# Designing an antibody Fv against a DUF3253 domain-containing protein

Target, a DUF3253 domain-containing protein: MSERDDRIEIENAVSPGHRQRVDRAKYTAMRDALLAVLPAAPPGLSVAEAKDALLPGLPEALFPGGAKAGWWLKAVQLDLEAKGTIERAPGKPVRLFKRPPR

Starting antibody, numbered sequentially along each chain: VH: QITLKESGPTLVKPTQTLTLTCTVSGFSLTDYDVNWIRQPPGKALEWLGVIDDEDDTNYNAAFMSRLTITKDNSKNQVVLTMNNMDPVDTATYYCARQGPDELGRSLDYWGQGTLVTVSS VL: DIQMTQSPSSLSASVGDRVTITCKASQDIENDLAWYQQKPGKAPKLLIYDASKRLTGVPDRFSGSGYGTDFTFTISSLQPEDIATYFCQQTLTPFLTFGQGTKLEIK

In silico complex, binder last:
């Protein structure tokens, strides 16, 4: 196998055209945890509020003691924004919500 | 005590390959990311790339065709390899640690830097 | 890439003066911004992270503020040892970018 199947390529909403390969298991766990806590309508949660809400749902084996949860949340947030899965409501701080399914 | 120290040649001829080693102490490369940054004399800092705690790398697009970052966790070493050096690559080269999660991607500890001169 | 633009490029001030440096990001980076001090011939030193939080051991006279694209770094009462170049860095993405720096001199 010429590529690592345990990686996933992610985009970045604030740096279009840049791609990053990250651990698939950790990405997936953070994505699922974030989507589980975000409201389906604006204004949503701030990034800090979302982090606090999702920490209990993170697998301990992948995020021991919540380690690097902030980094993974930002990576997942920016990827999901690039893909249109979540959206931000403008403001200080910005707030995140899930785009309703069609 | 957290330290990083760059070592390698201080003079390189044009077209040669530069290899710099960053030796770290006081933290584990399995826990923290290490970045390479350079600063041409009198000029701004330029980010070159990063190797993370899981051995994944990201490079500045301007350098990625000739830049490789590797590491050996057991030797506490991060290695920068940069091919086809040119006089414009003359700079002080730094390695720097990305801090704990609460610091985001801020670089909390830097090596002292090593000046690399590219000249005939 | 997220471009970081600092102003001014250089600044001269007297001991005791209030000094203000600005940094603009080309994209919304929320509060993910760091400020560094680089004294001549030395490696950079992290002072401020998350736009406004001082690293442990950084004197109270150093502060930062801002959110989104516009950020400010302030030295409330300039000291002689503050002669340095100051620069910002966006910390949102792994593709790090730095401001071009502000050289601070004492009159």
């Amino acid at each position: 196998m010429s590529e690592r199947d345990d990686r996933i390529e992610i985009e970045n909403a604030v740096s279009p055209g840049h791609r990053q390969r990250v651990d698939r298991a950790k990405y997936t766990a953070m994505r699922d945890a974030l989507l589980a806590v975000l409201p389906a309508a604006p204004p949503g949660l701030s990034v800090a509020e979302a982090k606090d809400a999702l920490l209990p749902g993170l697998p301990e084996a992948l995020f021991p003691g919540g380690a690097k949860a902030g980094w993974w949340l930002k990576a997942v947030q920016l990827d999901l924004e690039a893909k249109g899965t979540i959206e931000r409501a403008p403001g200080k701080p910005v707030r995140l919500f899930k785009r309703p399914p069609r | 005590q957290i330290t990083l120290k760059e070592s390698g040649p201080t003079l390189v001829k044009p077209t040669q390959t530069l290899t710099l080693t960053c030796t770290v102490s006081g933290f584990s490369l399995t826990d923290y990311d290490v970045n390479w940054i350079r600063q041409p004399p009198g000029k701004a800092l330029e980010w070159l790339g990063v190797i993370d705690d899981e051995d994944d790398t990201n490079y500045n697009a301007a350098f990625m065709s000739r830049l490789t970052i590797t590491k050996d966790n057991s030797k506490n070493q991060v290695v920068l390899t940069m091919n086809n050096m040119d006089p414009v690559d003359t700079a002080t080269y730094y390695c720097a640690r990305q801090g704990p999660d609460e610091l985001g991607r801020s670089l909390d500890y830097w090596g002292q830097g090593t000046l690399v001169t590219v000249s005939s | 890439d997220i471009q970081m633009t600092q102003s001014p490029s250089s600044l001269s001030a007297s001991v005791g003066d209030r000094v203000t440096i600005t940094c603009k990001a080309s994209q919304d980076i929320e509060n993910d911004l760091a400020w560094y001090q680089q004294k001549p011939g030395k490696a950079p030193k992290l002072l401020i992270y998350d736009a406004s939080k001082r690293l442990t051991g950084v004197p109270d006279r150093f502060s930062g503020s801002g959110y989104g694209t516009d950020f400010t770094f302030t030295i409330s009462s300039l000291q002689p040892e503050d002669i340095a170049t100051y620069f910002c860095q966006q910390t949102l993405t792994p593709f790090l970018t730095f401001g071009q720096g502000t050289k601070l001199e004492i009159k």

All structures and binding outcomes here are a computer model's predictions, not measurements.

## The VH loops and VL CDR3

Q: Step 1 makes the swap E54H in VH CDR2. How does histidine compare with glutamate?

A: It scores below the starting design, which remains the parent sequence, the best so far on which each step builds. VH Glu54 forms a salt bridge with target Lys26, although it lies near the like-charged target Asp23. Histidine keeps a backbone hydrogen bond to target Arg7 and leans against that residue, but leaves Lys26. Elsewhere, VH Asp33 loses its salt bridge to target Lys68, and VL Leu92 comes away from target Lys74.

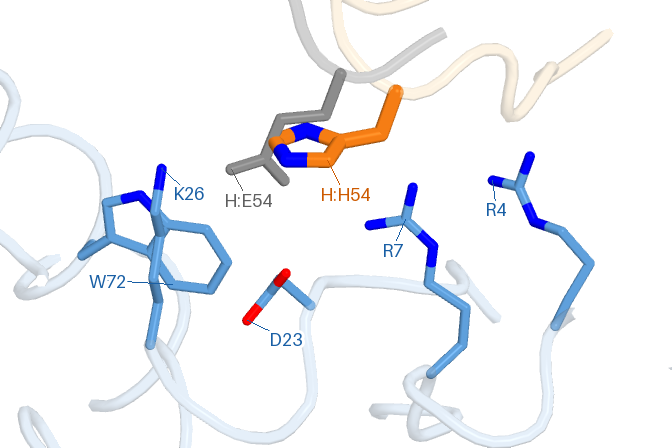
VH E54H near target Arg7, Asp23 and Lys26, with the old side chain gray, the new one orange and target residues blue. In every panel, a dashed line is a polar contact in that particular model; the text goes by what most predictions agree on, which may be fewer bonds.

Q: Step 2 pairs VH R105W with VL F95T, one in each CDR3. What happens?

A: Computed binding goes down. VH Trp105 rests against target Trp71, as arginine did, and also reaches target Lys74. VL Thr95 keeps the contact with target His18, and VL Gln27 gains a hydrogen bond to the backbone of target Val14. These contacts do not explain the decline, and neither swap can be blamed alone.

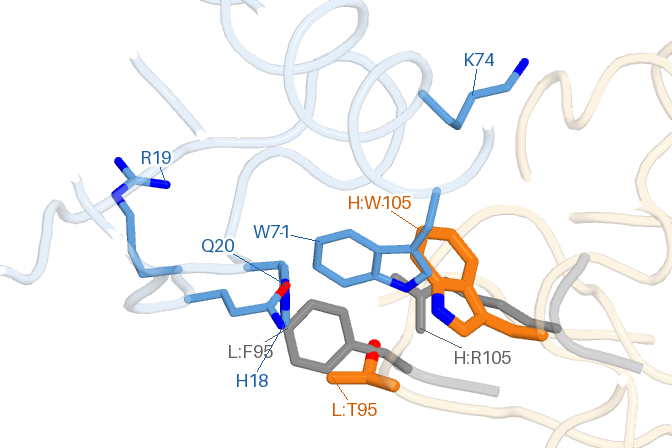
VH R105W and VL F95T with target His18, Trp71 and Lys74.

Q: Step 3 tries VH R105F by itself. How does phenylalanine fare?

A: It scores far below the parent sequence. Arginine lay against target Trp71, but with phenylalanine the model cannot place the antibody reliably, so there are no new contacts to interpret.

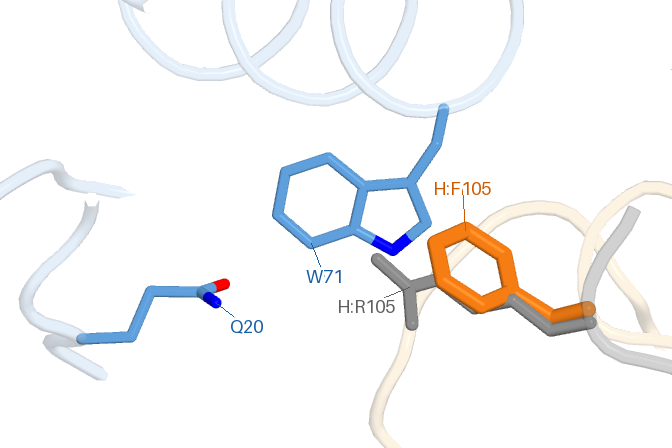
VH R105F with target Gln20 and Trp71.

Q: Step 4 makes D101V, also in VH CDR3. What follows from trading an acid for a hydrophobic branch?

A: The swap is predicted to diminish binding sharply. VH Asp101 forms a salt bridge with target Lys51 and hydrogen bonds to the backbone of target Gly70 and Trp71, near the start of a helix. Valine's side chain can do neither. That is a plausible cause, though the variant yields no trustworthy structure to check.

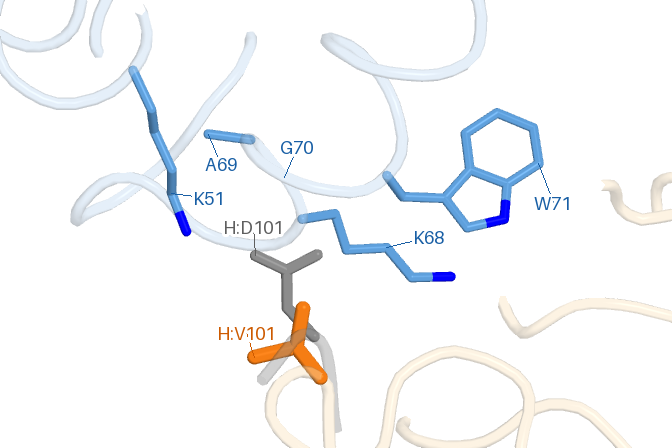
VH D101V with target Lys51, Lys68, Gly70 and Trp71.

Q: Step 5 makes VH E54L. What does leucine do in this CDR2 position?

A: Computed binding goes up, and this becomes the parent sequence. Leucine gives up the salt bridge but keeps the backbone hydrogen bond to target Arg7 and lies against target Asp23 and Lys26. It probably relieves repulsion from Asp23 while still covering Lys26. Histidine also removed the negative charge, but lost touch with that lysine.

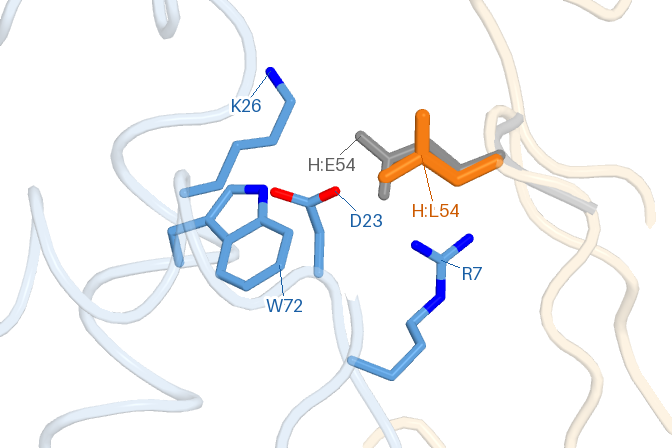
VH E54L with target Arg7, Asp23 and Lys26.

Q: Step 6 combines D31E in VH CDR1 with L92I in VL CDR3. What comes of two conservative swaps?

A: The pair is computed to be favorable, and both join VH Leu54 in the parent sequence. Neither acid at VH position 31 holds a lasting contact with the target. VL Ile92 still touches target Val14 and Lys74 but no longer Leu78, while VL Pro94 now meets target Gln20. A subtle change of fit may be responsible, but the credit cannot be divided between the swaps.

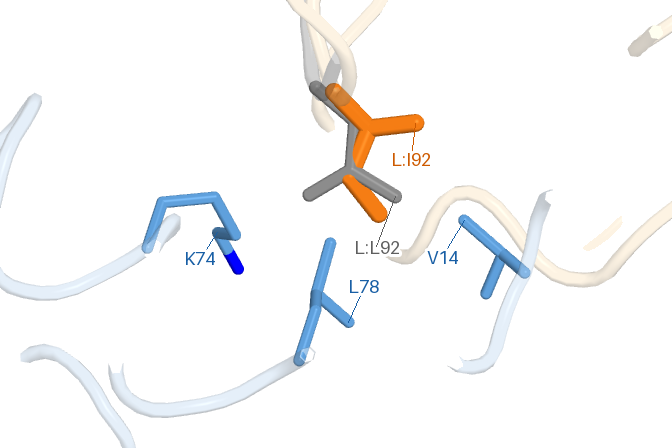
VL L92I with target Val14, Lys74 and Leu78.

Q: Step 7 tries VH R105Y. How does a ring with a hydroxyl compare with arginine?

A: It scores below the parent sequence. Tyrosine only grazes target Trp71, which arginine lay against. VH Glu31 gains a backbone hydrogen bond to target Lys68, apparently too little to compensate.

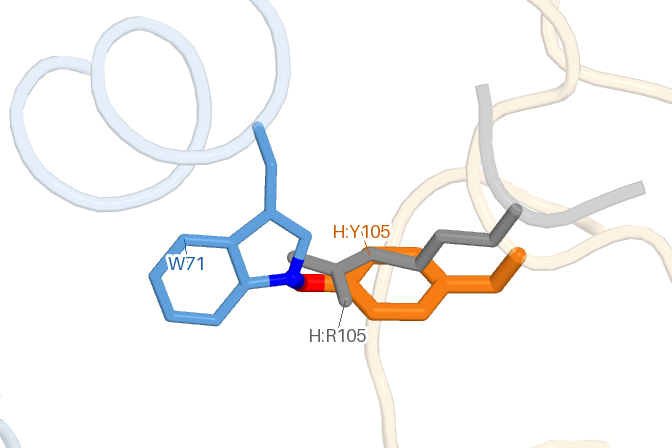
VH R105Y with target Trp71.

Q: Step 8 couples VH R105Y with P94V in VL CDR3. What is the result?

A: The combination is computed to be unfavorable. VL Val94 touches target Gln20 as proline did, and the backbone bond from VH Glu31 to target Lys68 appears again. VH Tyr105, however, has no stable hold on the target. This resembles the result for tyrosine alone and leaves valine's own effect uncertain.

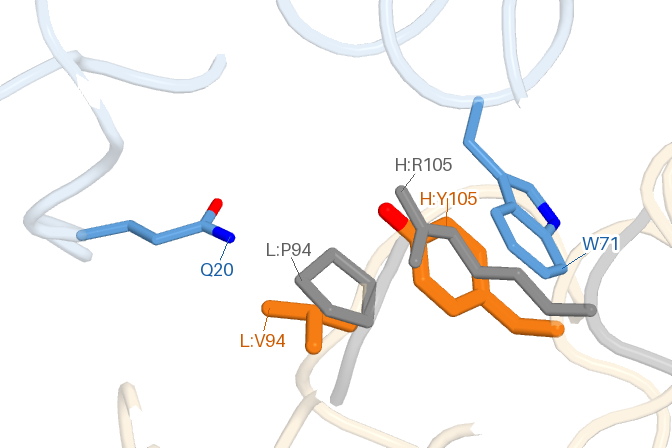
VH R105Y and VL P94V with target Gln20 and Trp71.

Q: Step 9 makes VH D101Y and VH R105Y together. How does CDR3 fare with these two tyrosines?

A: Computed binding goes down steeply. Both rings touch target Trp71, and VH Tyr105 hydrogen bonds to target Gln20. Yet VH position 101 loses its salt bridge to target Lys51 and its bonds to the helix backbone. Other contacts shift too: VH Asp56 gains a salt bridge to target Arg21, while VH Asp33 loses its own to target Lys68. The added contacts seem unable to replace those of Asp101, though both swaps may contribute.

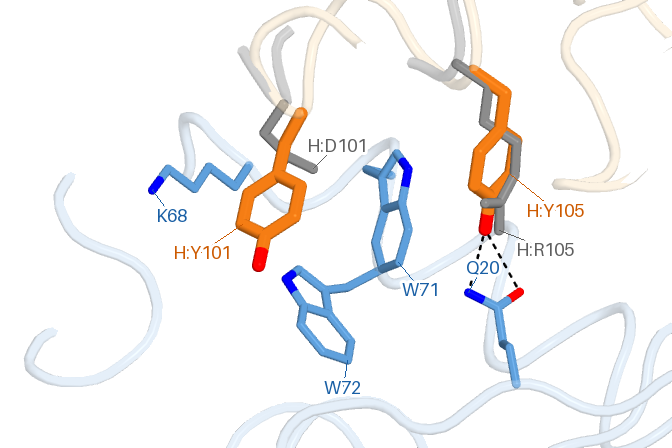
VH D101Y and R105Y with target Gln20, Lys68 and Trp71, the old binder overlaid on the new pose.

## Acidic residues in VH CDR2 and CDR3

Q: Step 10 lengthens an acid in CDR2 with VH D56E. What does the extra carbon do?

A: It is predicted to diminish binding. Glutamate keeps aspartate's salt bridge and close contact with target Arg7, and VL Ile92 gains a contact with target Leu78. Nothing in these contacts accounts for the loss.

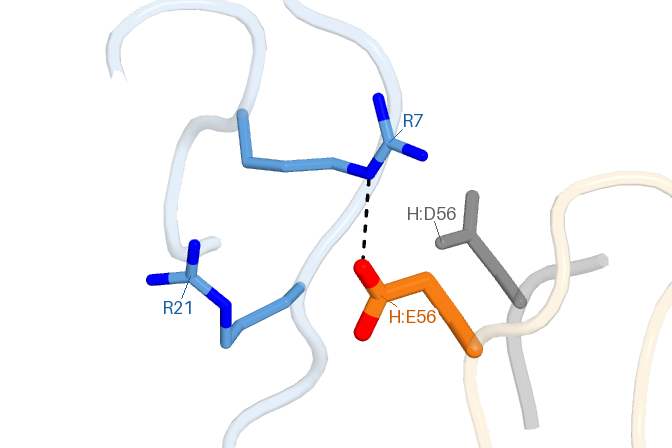
VH D56E with target Arg7 and Arg21.

Q: Step 11 tries VH D101S. How does a small polar side chain perform?

A: It scores below the parent sequence. Serine keeps the hydrogen bond to the backbone of target Gly70, but loses the one to Trp71, the salt bridge to Lys51 and the contact with Lys68. VH Glu31 picks up a backbone bond to that last lysine. Retaining part of the helix contact may explain why the fall is milder than in the valine and tyrosine variants.

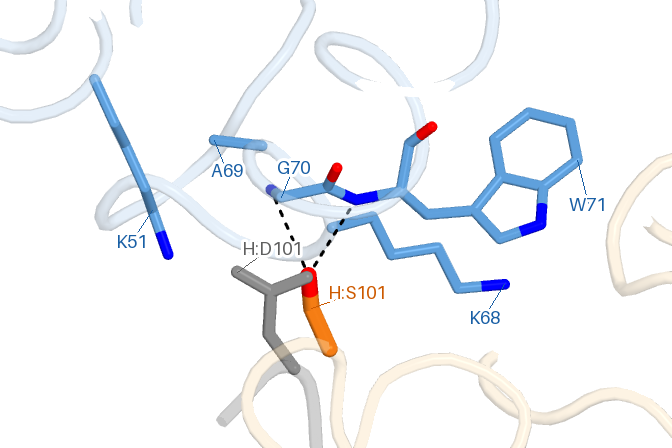
VH D101S with target Lys51, Gly70 and Trp71.

## Around the CDR1 loops

Q: Step 12 makes E30W in VL CDR1. What happens with a large aromatic here?

A: The swap is computed to be strongly unfavorable. VL Glu30 forms salt bridges with target Lys74 and Arg88 and a hydrogen bond with Gln77, despite sitting near target Glu81. Tryptophan replaces these bonds with packing against target Val47, Gln77 and Arg88, and still touches Val94. Framework residue VL Tyr67 also loses its contact with target Pro93 and its hydrogen bond to the Val94 backbone. Charge pairing appears to matter more here than bulk.

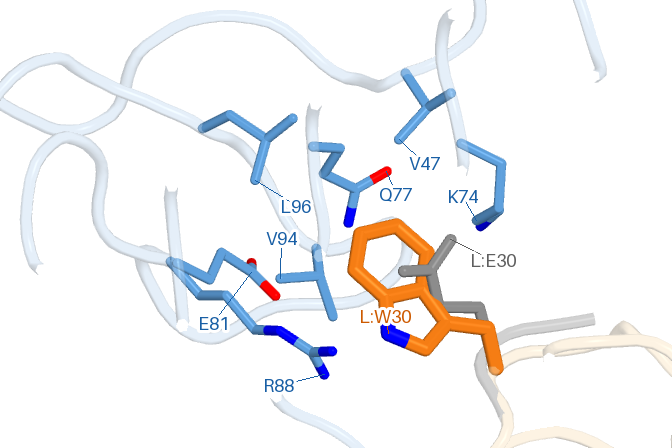
VL E30W with target Val47, Lys74, Gln77, Arg88 and Val94.

Q: Step 13 makes VL D32S in the same loop. What follows from removing this charge?

A: Computed binding is about unchanged, and the parent sequence stays. VL Asp32 forms a salt bridge with target Lys74, whereas serine makes no persistent contact. The bridge may be dispensable because VL Glu30 already pairs with that lysine.

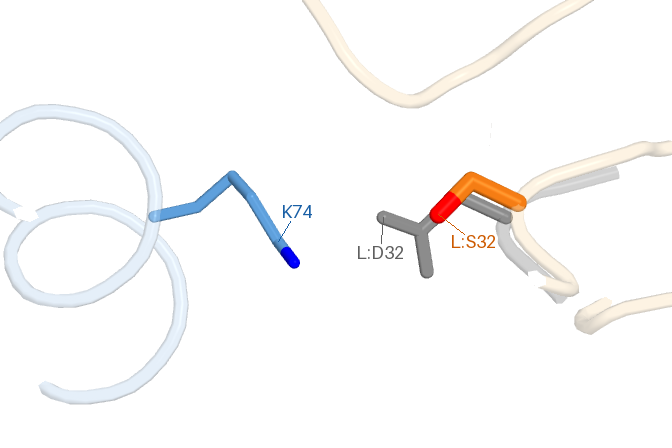
VL D32S with target Lys74.

Q: Step 14 joins VL D32E to VL F95Y. How does this pair compare?

A: It scores about level with the parent sequence and is not kept. VL Glu32 only brushes target Lys74, and VL Tyr95 stays on target His18 but leaves Gln20. That glutamine also loses VL Pro94 and meets VH Asn58 instead. The changes may each be minor, or may offset one another.

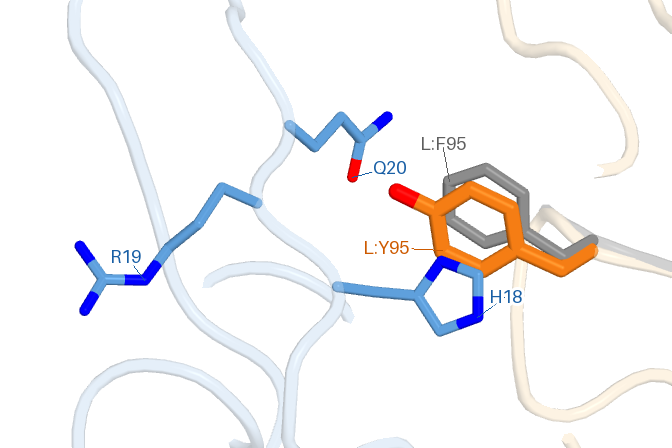
VL F95Y with target His18, Arg19 and Gln20.

Q: Step 15 makes D33P in VH CDR1. What does proline do in place of the acid?

A: It is predicted to boost binding, and is kept. VH Asp33 paired with target Lys68, whereas proline settles against target Trp71 and VH Glu31 takes over the salt bridge. Trp71 also gains a contact with VH Gln98 and a further hydrogen bond with VH Asp101, while parting from VH Arg105. The gain likely comes from enclosing the tryptophan more closely without leaving the lysine short of a partner.

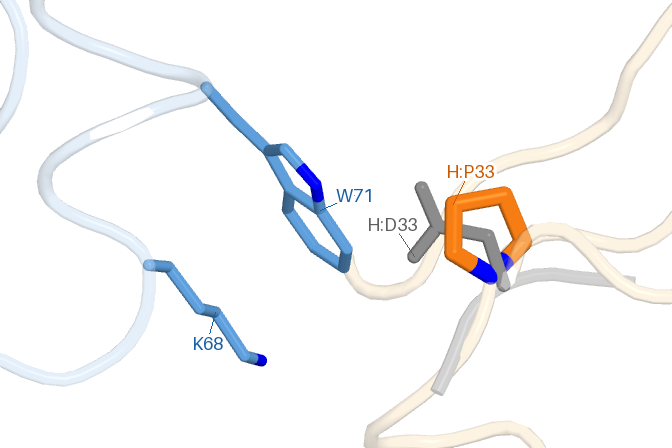
VH D33P with target Lys68 and Trp71.

## The interface as a whole

The best design carries VH D31E, D33P and E54L with VL L92I, and scores far above the start, with a confidently predicted interface.

Final sequence: VH: QITLKESGPTLVKPTQTLTLTCTVSGFSLTEYPVNWIRQPPGKALEWLGVIDDLDDTNYNAAFMSRLTITKDNSKNQVVLTMNNMDPVDTATYYCARQGPDELGRSLDYWGQGTLVTVSS VL: DIQMTQSPSSLSASVGDRVTITCKASQDIENDLAWYQQKPGKAPKLLIYDASKRLTGVPDRFSGSGYGTDFTFTISSLQPEDIATYFCQQTITPFLTFGQGTKLEIK

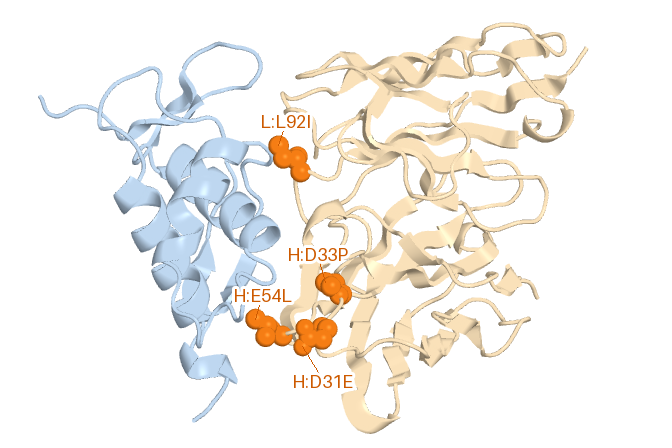
The final complex, with the target pale blue, the binder pale orange and side chains that differ from the start as orange spheres.

The predictions favor well-placed acids against this target's lysines and arginines. The clearest cases are VH Asp101, which engages both target Lys51 and the helix backbone, and VL Glu30, which spans target Lys74 and Arg88. At VH position 56, facing target Arg7, aspartate is preferred to glutamate. VH Glu31 and Asp53 pair with target Lys68, and VL Asp28 with target Arg88, though no step tests these alone.

Not every salt bridge needs keeping. The model prefers leucine at VH position 54, beside target Asp23 and Lys26, and proline at VH position 33, against target Trp71, at least with VH Glu31 present. VL position 32 tolerates serine. VL Ile92, Pro94 and Phe95 supply nonpolar contact around target Val14, His18 and Gln20.

The predictions argue against replacing VH Asp101, and against tryptophan at VL position 30, histidine at VH position 54 and aromatic rings in place of VH Arg105.